Minibinder mutations against a CBS domain-containing protein

The target was a CBS domain-containing protein from Hyphomicrobiales.

Target sequence: MRIEKLYPMTSARLMVINVATTPQSAARTLSNPGIGLAVVSETSGKAAGVLSKSDLIRHLTDLEQNASIEKLMSRNIIFCSPSDELQAAWQVMVEHRIQNMPVLGADAKPLGVLDIRDALKVLFEQEQLQEHMLANYIAGIGY

Starting binder sequence: GKTRDEIDDEHARGRMSEEDFARWRARRAERKDLFARFEAAMERAARRGGTDEDQVDIIGNPELAATDQAIAAFFRR

In silico complex, binder last:
Amino acid sequence: MRIEKLYPMTSARLMVINVATTPQSAARTLSNPGIGLAVVSETSGKAAGVLSKSDLIRHLTDLEQNASIEKLMSRNIIFCSPSDELQAAWQVMVEHRIQNMPVLGADAKPLGVLDIRDALKVLFEQEQLQEHMLANYIAGIGY
Amino acid sequence: GKTRDEIDDEHARGRMSEEDFARWRARRAERKDLFARFEAAMERAARRGGTDEDQVDIIGNPELAATDQAIAAFFRR
Repeated sequence: MRIEKLYPMTSARLMVINVATTPQSAARTLSNPGIGLAVVSETSGKAAGVLSKSDLIRHLTDLEQNASIEKLMSRNIIFCSPSDELQAAWQVMVEHRIQNMPVLGADAKPLGVLDIRDALKVLFEQEQLQEHMLANYIAGIGY
Repeated sequence: GKTRDEIDDEHARGRMSEEDFARWRARRAERKDLFARFEAAMERAARRGGTDEDQVDIIGNPELAATDQAIAAFFRR
């Protein structure tokens, strides 16, 4: 199953903040339940980094009160594309020990965020559906 | 009434070999067990890391590593 098939589940988890926004505004965004990661975008709409609650905590311990989002964010984005296979993306998340992975389109446009629990749930639902369809096909032959 | 699994079992039993039926039921049970184990490992990792509110980055969780290997093997089968 390609990741694009998970719309709107992945887009519902997308939260984009502009690199120029304040840390206070970013903290408010990240306090929303169900949002584990914000994608930081340039004015062009291109993803430049990601920001987590842990990034904000690290800022507080550095004693810099007005650090820019650009300074606080993680620039090494581990991401997937709409055309990627879901199981392969899940394995990348496991390998890198990350719960949330941005879905980026052309020109690094933020399209969504894949949650590792959602990915596994969908993979198991797909397997269950295939098993159920096989059982029903066999039963239909036997009428 | 009957559970969904009981209904599915009744429908399937007469339409496949006993060996195929046993495998089919075992695979359903395995999926349920693996998902429950994964969710439990995620919850423990969140509490241990103190990051449940931060959408845990699952660093260094050996229980999850073992569960991930079992899940990967399930999909290769």

All structures and effects on binding were computational predictions, not measurements.

Round 1. With D54E, predicted binding held steady against the template, meaning the best design so far, here the starting binder. Asp54, in a binder loop, had grazed target Gly36 and Ser54, while the longer glutamate only brushed target Gln99. The charge was conserved and neither side chain was much engaged, which probably explained the lack of effect. The mutation was not kept.

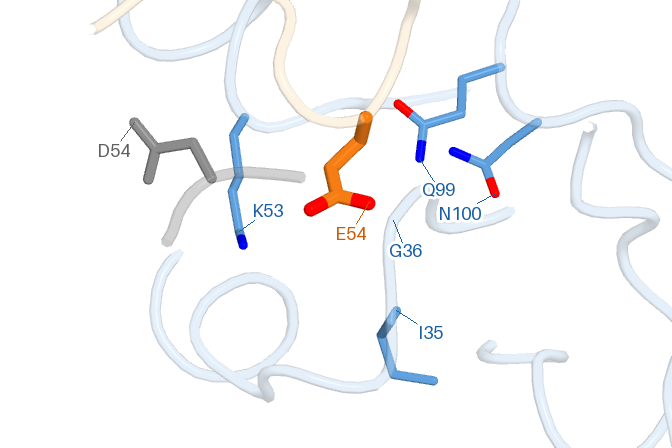
D54E with the old binder laid onto the new pose, showing the old side chain in gray, the new in orange, and target residues including Gly36 and Gln99 in blue. The close-ups each come from a single predicted structure, whose polar contacts are dashed; the text counts only contacts that most of the models share.

Round 2. Relative to the template, N61W/F75Y made a poorer predicted binder. Binder Asn61, in a loop, had no stable contact, but Phe75 on helix 3 had rested against target Gln87, Leu123 and Phe124. The variant could not be placed reliably on the target. A tyrosine hydroxyl may have suited that largely nonpolar patch badly, although the bulky tryptophan could also have been responsible.

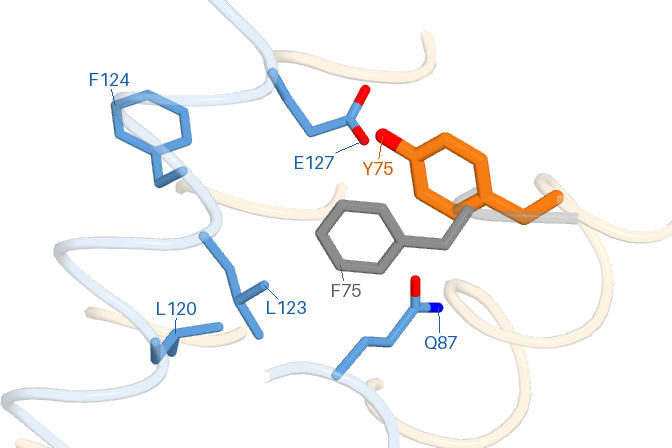
F75Y beside target Gln87, Leu120, Leu123, Phe124 and Glu127.

Round 3. For R31I/Q55R, predicted binding moved downward. Arg31 on binder helix 2 had lain along target Phe124, Glu127 and Gln128, forming a salt bridge to Glu127, and binder loop residue Gln55 had touched target Gly36. Isoleucine cannot form that bridge, which offered one explanation, but the variant's position was uncertain and the two mutations could not be separated.

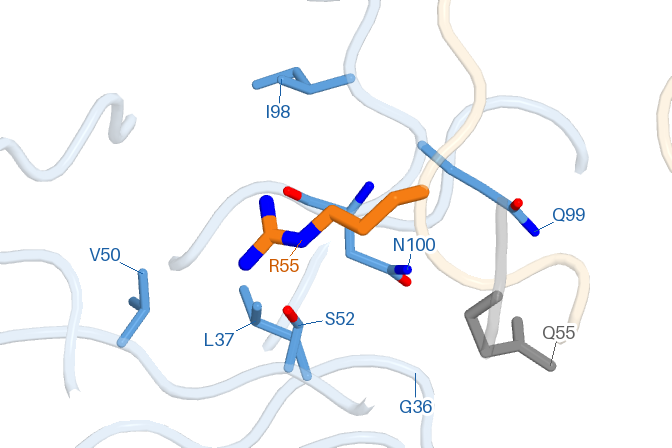
Q55R laid onto the earlier design's pose, near target Gly36, Ile98 and Gln99.

Round 4. D8N/L34E, compared with the template, produced looser modelled binding. Asp8 on binder helix 1 had only skimmed target His132, whereas Leu34 on helix 2 had leaned on target Phe124. No dependable arrangement emerged for the variant. Putting a carboxylate beside an aromatic ring was a plausible cost, though removing the charge of Asp8 might also have mattered.

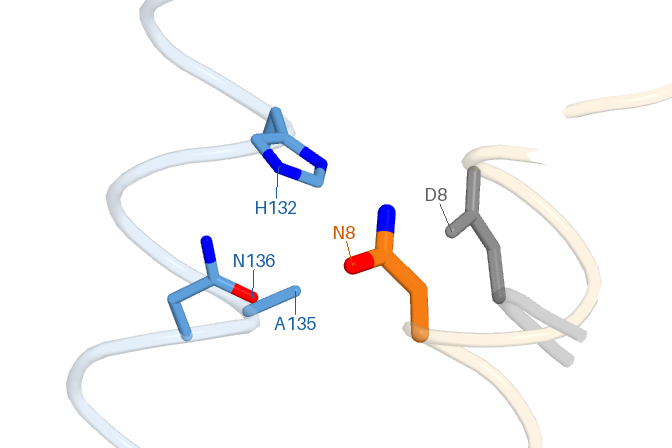
D8N laid onto the earlier design's pose, with target His132, Ala135 and Asn136.

Round 5. The predicted affinity of F35E/Q55Y trailed that of the template. Phe35 on binder helix 2 had covered target Leu120, Lys121 and Phe124, while binder Gln55 had met target Gly36. The new contacts could not be assigned with confidence. Glutamate would be expected to cover the leucine and phenylalanine poorly, but the tyrosine's share in the loss remained unknown.

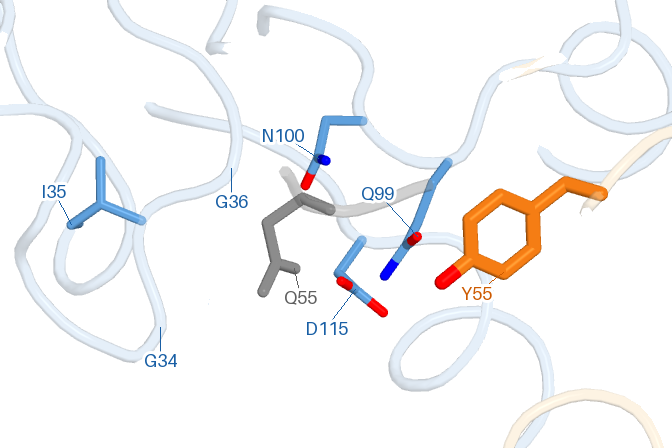
Q55Y laid onto the earlier design's pose, near target Gly36, Gln99 and Asp115.

Round 6. In the model, F35D/A65K appeared to leave the design worse at binding the target. Binder Phe35 again gave up the ring that had met target Leu120, Lys121 and Phe124, while Ala65 on helix 3 had made no lasting contact. The variant had no trustworthy placement. Two losses with an acid at position 35 suggested a preference for a hydrophobic residue, although each involved a second mutation.

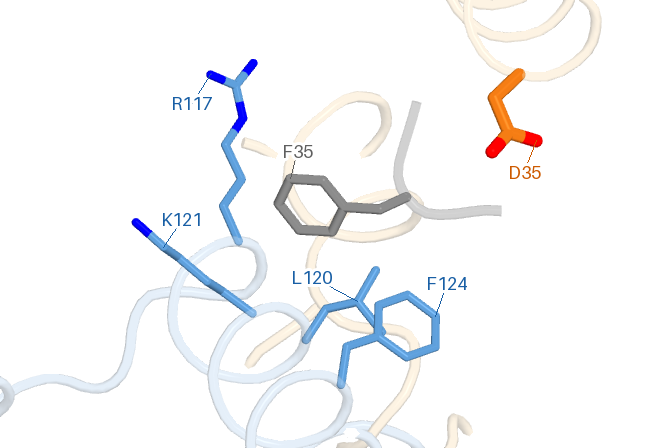
F35D laid onto the earlier design's pose, with target Arg117, Leu120, Lys121 and Phe124.

Round 7. The computed verdict on R15G was steady binding. Arg15, in a binder loop, had lain against target Ile138 and Ala139 and hydrogen-bonded to the Ala139 backbone. Glycine retained only a faint touch on both. Since a whole side chain was removed without evident cost, these contacts probably contributed little. The template stayed the same.

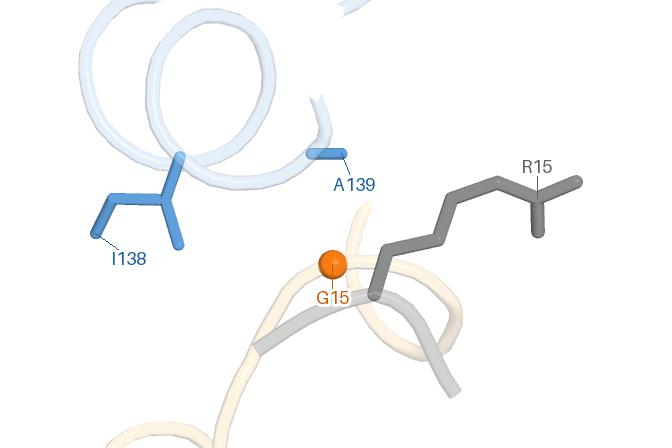
R15G beside target Ile138 and Ala139.

Round 8. Relative to the template, I59V made an equivalent predicted binder. Binder loop residue Ile59 had hardly reached target Arg97, and valine, though smaller, settled against it more fully. Exchanging one branched aliphatic side chain for another apparently changed too little to matter, and the mutation was not adopted.

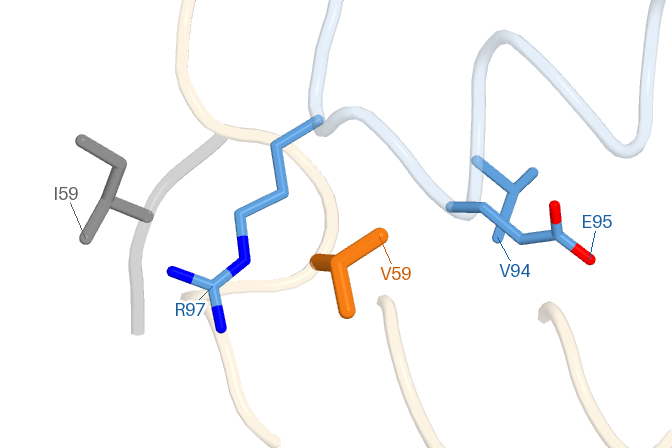
I59V with the old binder laid onto the new pose, near target Val94, Glu95 and Arg97.

Round 9. With R31N/I58H, the direction of predicted binding was downward. Binder Arg31 had paired with target Glu127, and binder loop residue Ile58 had shared a main-chain hydrogen bond with target Arg97. Short, neutral asparagine could not replace the salt bridge, and histidine might have disturbed the loop. Both ideas remained inferences, because the variant's binding mode was unresolved.

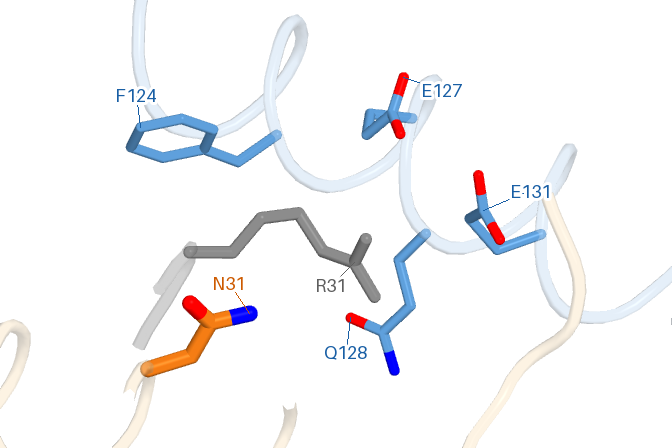
R31N laid onto the earlier design's pose, with target Phe124, Glu127, Gln128 and Glu131.

Round 10. G50R/D54E, set against the template, produced equivalent computed binding. Binder loop position 50 made no persistent contact as either glycine or arginine. Binder Glu54 this time hydrogen-bonded to target Ser54, which the aspartate had only grazed. Such a bond must compete with water and may have brought little net gain. The starting design remained the template.

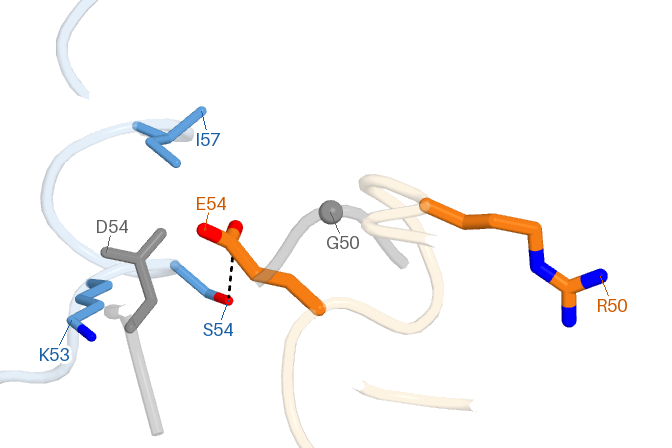
G50R/D54E with the old binder laid onto the new pose, near target Lys53, Ser54 and Ile57.

Round 11. The predicted affinity of R31Y/I59F far exceeded that of the template. Where binder Ile59 had just brushed target Arg97, Phe59 nestled among target Val94, Arg97, Ile98, Gln99 and Ile116, with a backbone hydrogen bond to Arg97. Binder Tyr31 lost the salt bridge but stayed against target Phe124, Glu127 and Gln128 and reached Glu131. The binder also shifted, bringing its Asp8 and His11 onto target Ala135 and loosening its Leu34 and Phe74 from target Phe124. The fit of the Phe59 ring into a partly hydrophobic site seemed the likeliest cause, although neither mutation was tested alone. Both entered the template.

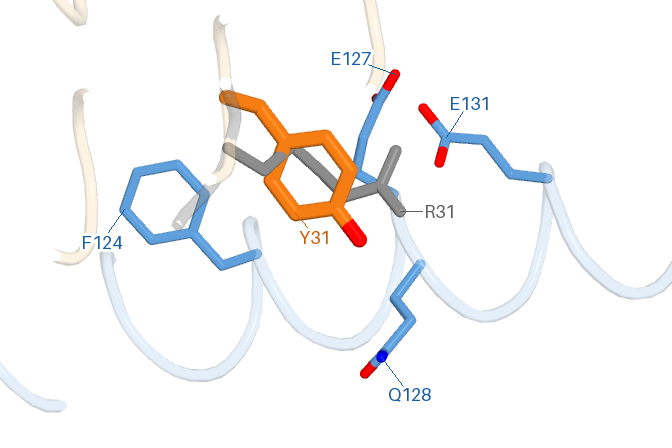
R31Y beside target Phe124, Glu127, Gln128 and Glu131.

Round 12. In the model, D68M appeared to leave the design better at binding the target. Asp68 on binder helix 3 had sat against target Val94, whereas methionine lay on target Trp90 and Ile116. Binder Phe75 also gained contact with Trp90. A flexible nonpolar chain probably suited this hydrophobic surface better than a carboxylate, which is costly to strip of water. The gain came despite lost hydrogen bonds from binder Arg4 to target His132 and from binder Asp54 to target Gly34. D68M was carried forward.

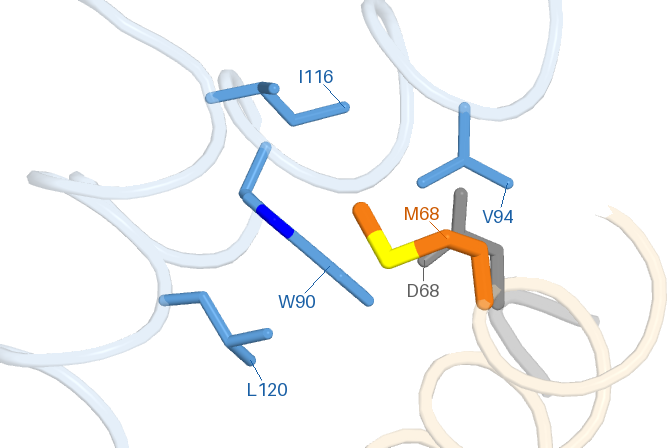
D68M beside target Trp90, Val94, Ile116 and Leu120.

Round 13. The computed verdict on W24F/Y31R was improved binding. On binder helix 2, Trp24 had touched target Ala135, while the smaller Phe24 met target Glu131 and Leu134. The restored Arg31 kept the tyrosine's neighbours and added a salt bridge to target Glu131. Binder Met68 and Phe75 both gained contact with target Leu120. Charge pairing, a better-fitting ring or both could have explained the result, which also suggested that tyrosine had not been essential in round 11. This variant became the template.

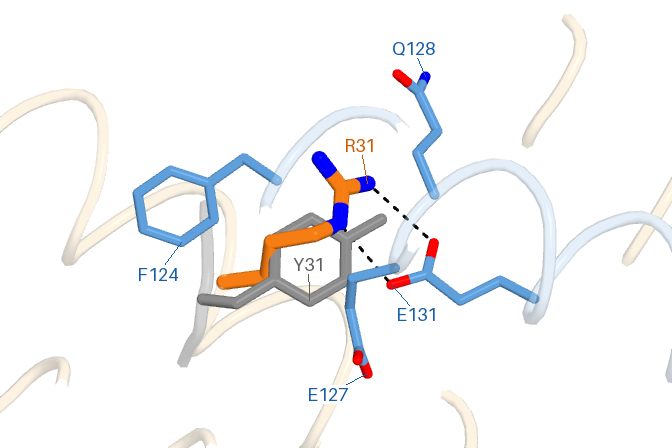
Y31R beside target Phe124, Glu127, Gln128 and Glu131.

Round 14. Relative to the template, I58Y/F75E made a poorer predicted binder. Binder Tyr58 preserved the isoleucine's contacts with target Gln99 and Arg117 and added Ile116. Binder Glu75 held on to target Gln87 but lost the phenylalanine's packing with Trp90, Leu120, Leu123 and Phe124, and brought its negative charge near target Glu127. Lost hydrophobic burial and charge repulsion made F75E the more likely cause, though it was not isolated.

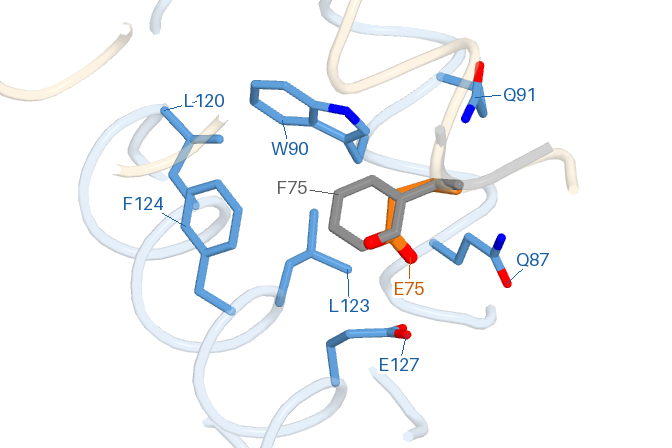
F75E among target residues including Gln87, Trp90, Leu123, Phe124 and Glu127.

Round 15. For L34E/M68S, predicted binding moved steeply downward. Binder Leu34 had by now only a glancing contact with target Phe124, and glutamate made no stable one. Binder Ser68 formed a backbone hydrogen bond with target Trp90 but gave up the methionine's packing on Trp90, Ile116 and Leu120. Farther off, binder Phe24 left target Glu131 and Leu134, and binder Arg27 lost its salt bridge to target Glu127. Uncovering the hydrophobic patch was an explanation consistent with round 12, but L34E had also featured in an earlier loss and may have contributed.

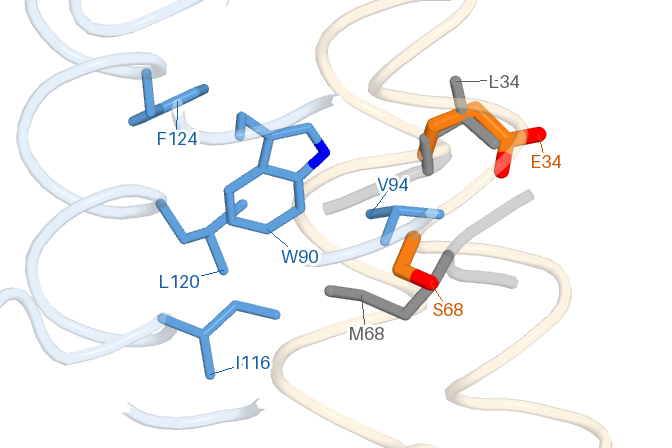
L34E/M68S with target Trp90, Val94, Ile116, Leu120 and Phe124.

Round 16. R31I/F74L, compared with the template, produced looser modelled binding. Binder Ile31 still met target Phe124 and Glu127 but lost the arginine's reach to Gln128 and its salt bridge to Glu131. On binder helix 3, Phe74 had rested on target Glu127, whereas leucine found no regular partner. Both replacements were probably too short to cover this stretch of target helix, and their separate costs were unknown.

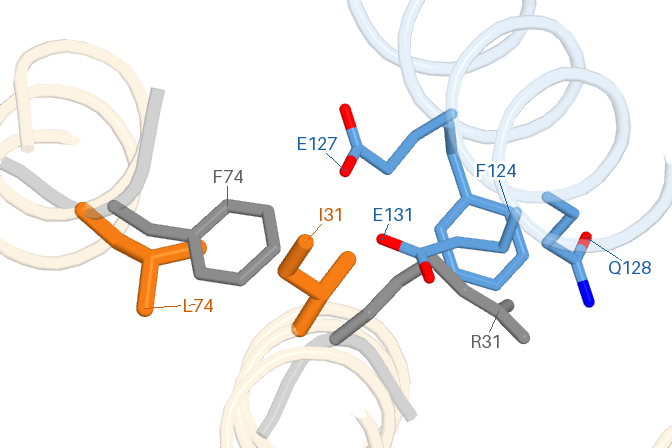
R31I/F74L with target Phe124, Glu127, Gln128 and Glu131.

Round 17. The predicted affinity of Q69I/I71K fell below that of the template. On binder helix 3, position 69 only skimmed target Val94 with either side chain. Binder Ile71 had fitted against target Trp90, Leu120 and Phe124, and lysine kept the latter two but lost Trp90. A charge in this nonpolar cluster was the more plausible penalty, although Q69I was not tested separately and the contacts of binder His11 also rearranged.

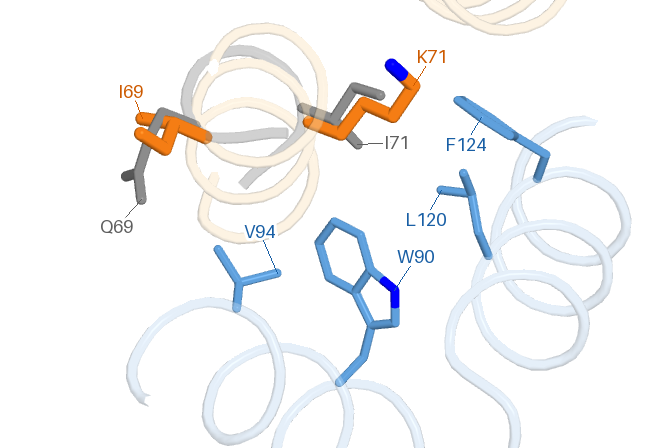
Q69I/I71K with target Trp90, Val94, Leu120 and Phe124.

Round 18. In the model, R76T appeared to leave the design no better or worse at binding. Arg76 on binder helix 3 had hydrogen-bonded to target Gln91, which threonine scarcely reached, and binder Met68 lost its contact with target Leu120. Neither interaction seemed decisive, and the template kept its arginine.

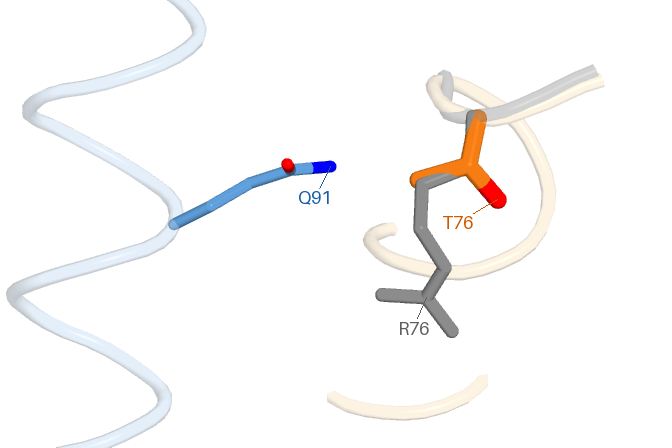
R76T beside target Gln91.

Round 19. With R28K, predicted binding held steady. On binder helix 2, arginine and lysine both lay against target Glu131, so the long, positive side chains were apparently interchangeable. Binder His11 lost contact with target Ala135, Ala139 and Ile141, perhaps offset by new contacts such as a hydrogen bond from binder Asp8 to target Asn136. The mutation was not kept.

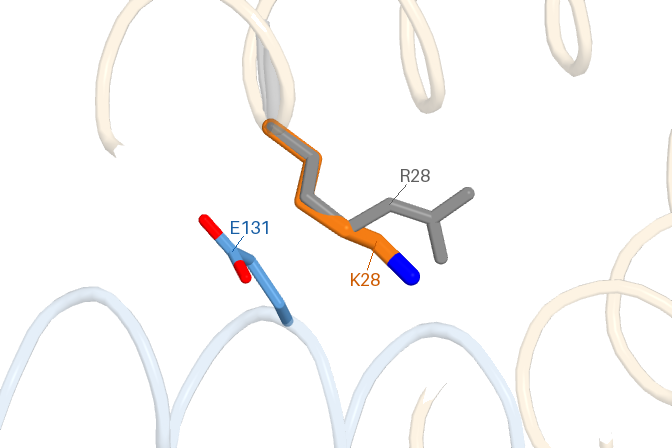
R28K beside target Glu131.

The best design overall was the template from round 13, which was predicted to bind far better than the start and had a confidently modelled interface. It carried W24F/I59F/D68M, with position 31 returned to arginine.

Final binder sequence: GKTRDEIDDEHARGRMSEEDFARFRARRAERKDLFARFEAAMERAARRGGTDEDQVDIFGNPELAATMQAIAAFFRR

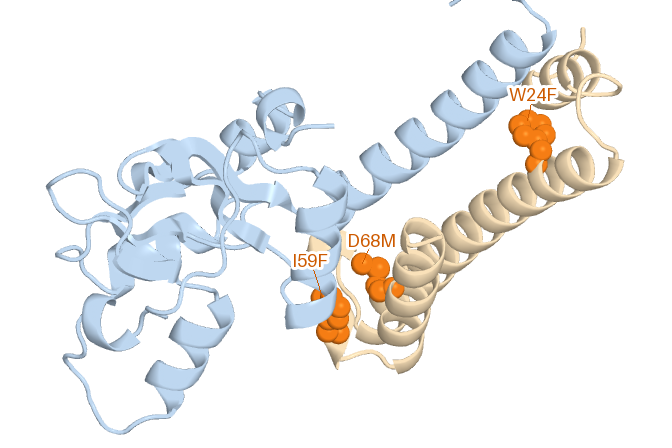
The whole final complex, with the target in pale blue, the binder in pale orange and the side chains that differ from the start as orange spheres.

Taken together, the predictions favored nonpolar coverage of target Trp90, Ile116, Leu120, Leu123 and Phe124. Binder Met68, Ile71 and Phe75 supplied it from helix 3, and Phe35 and Phe38 from helix 2. The preference for methionine over aspartate at 68 was the only gain isolated by a single mutation. In the binder loop, the predictions favored an aromatic ring at 59, against target Val94, Ile98 and Ile116, alongside backbone hydrogen bonds to target Arg97 and Gln99. Near the acidic target residues Glu127 and Glu131, they favored a design with long, positive side chains at binder positions 27 and 31 and phenylalanine at 24.

The changes to avoid, all inferred from paired mutations, were charged residues at binder positions 35, 71 and 75, tyrosine at 75, glutamate at 34, a small polar residue at 68 and short side chains at 31. The substitutions tried at binder positions 15, 28, 50, 54 and 76 made little predicted difference, even when they added or removed a hydrogen bond.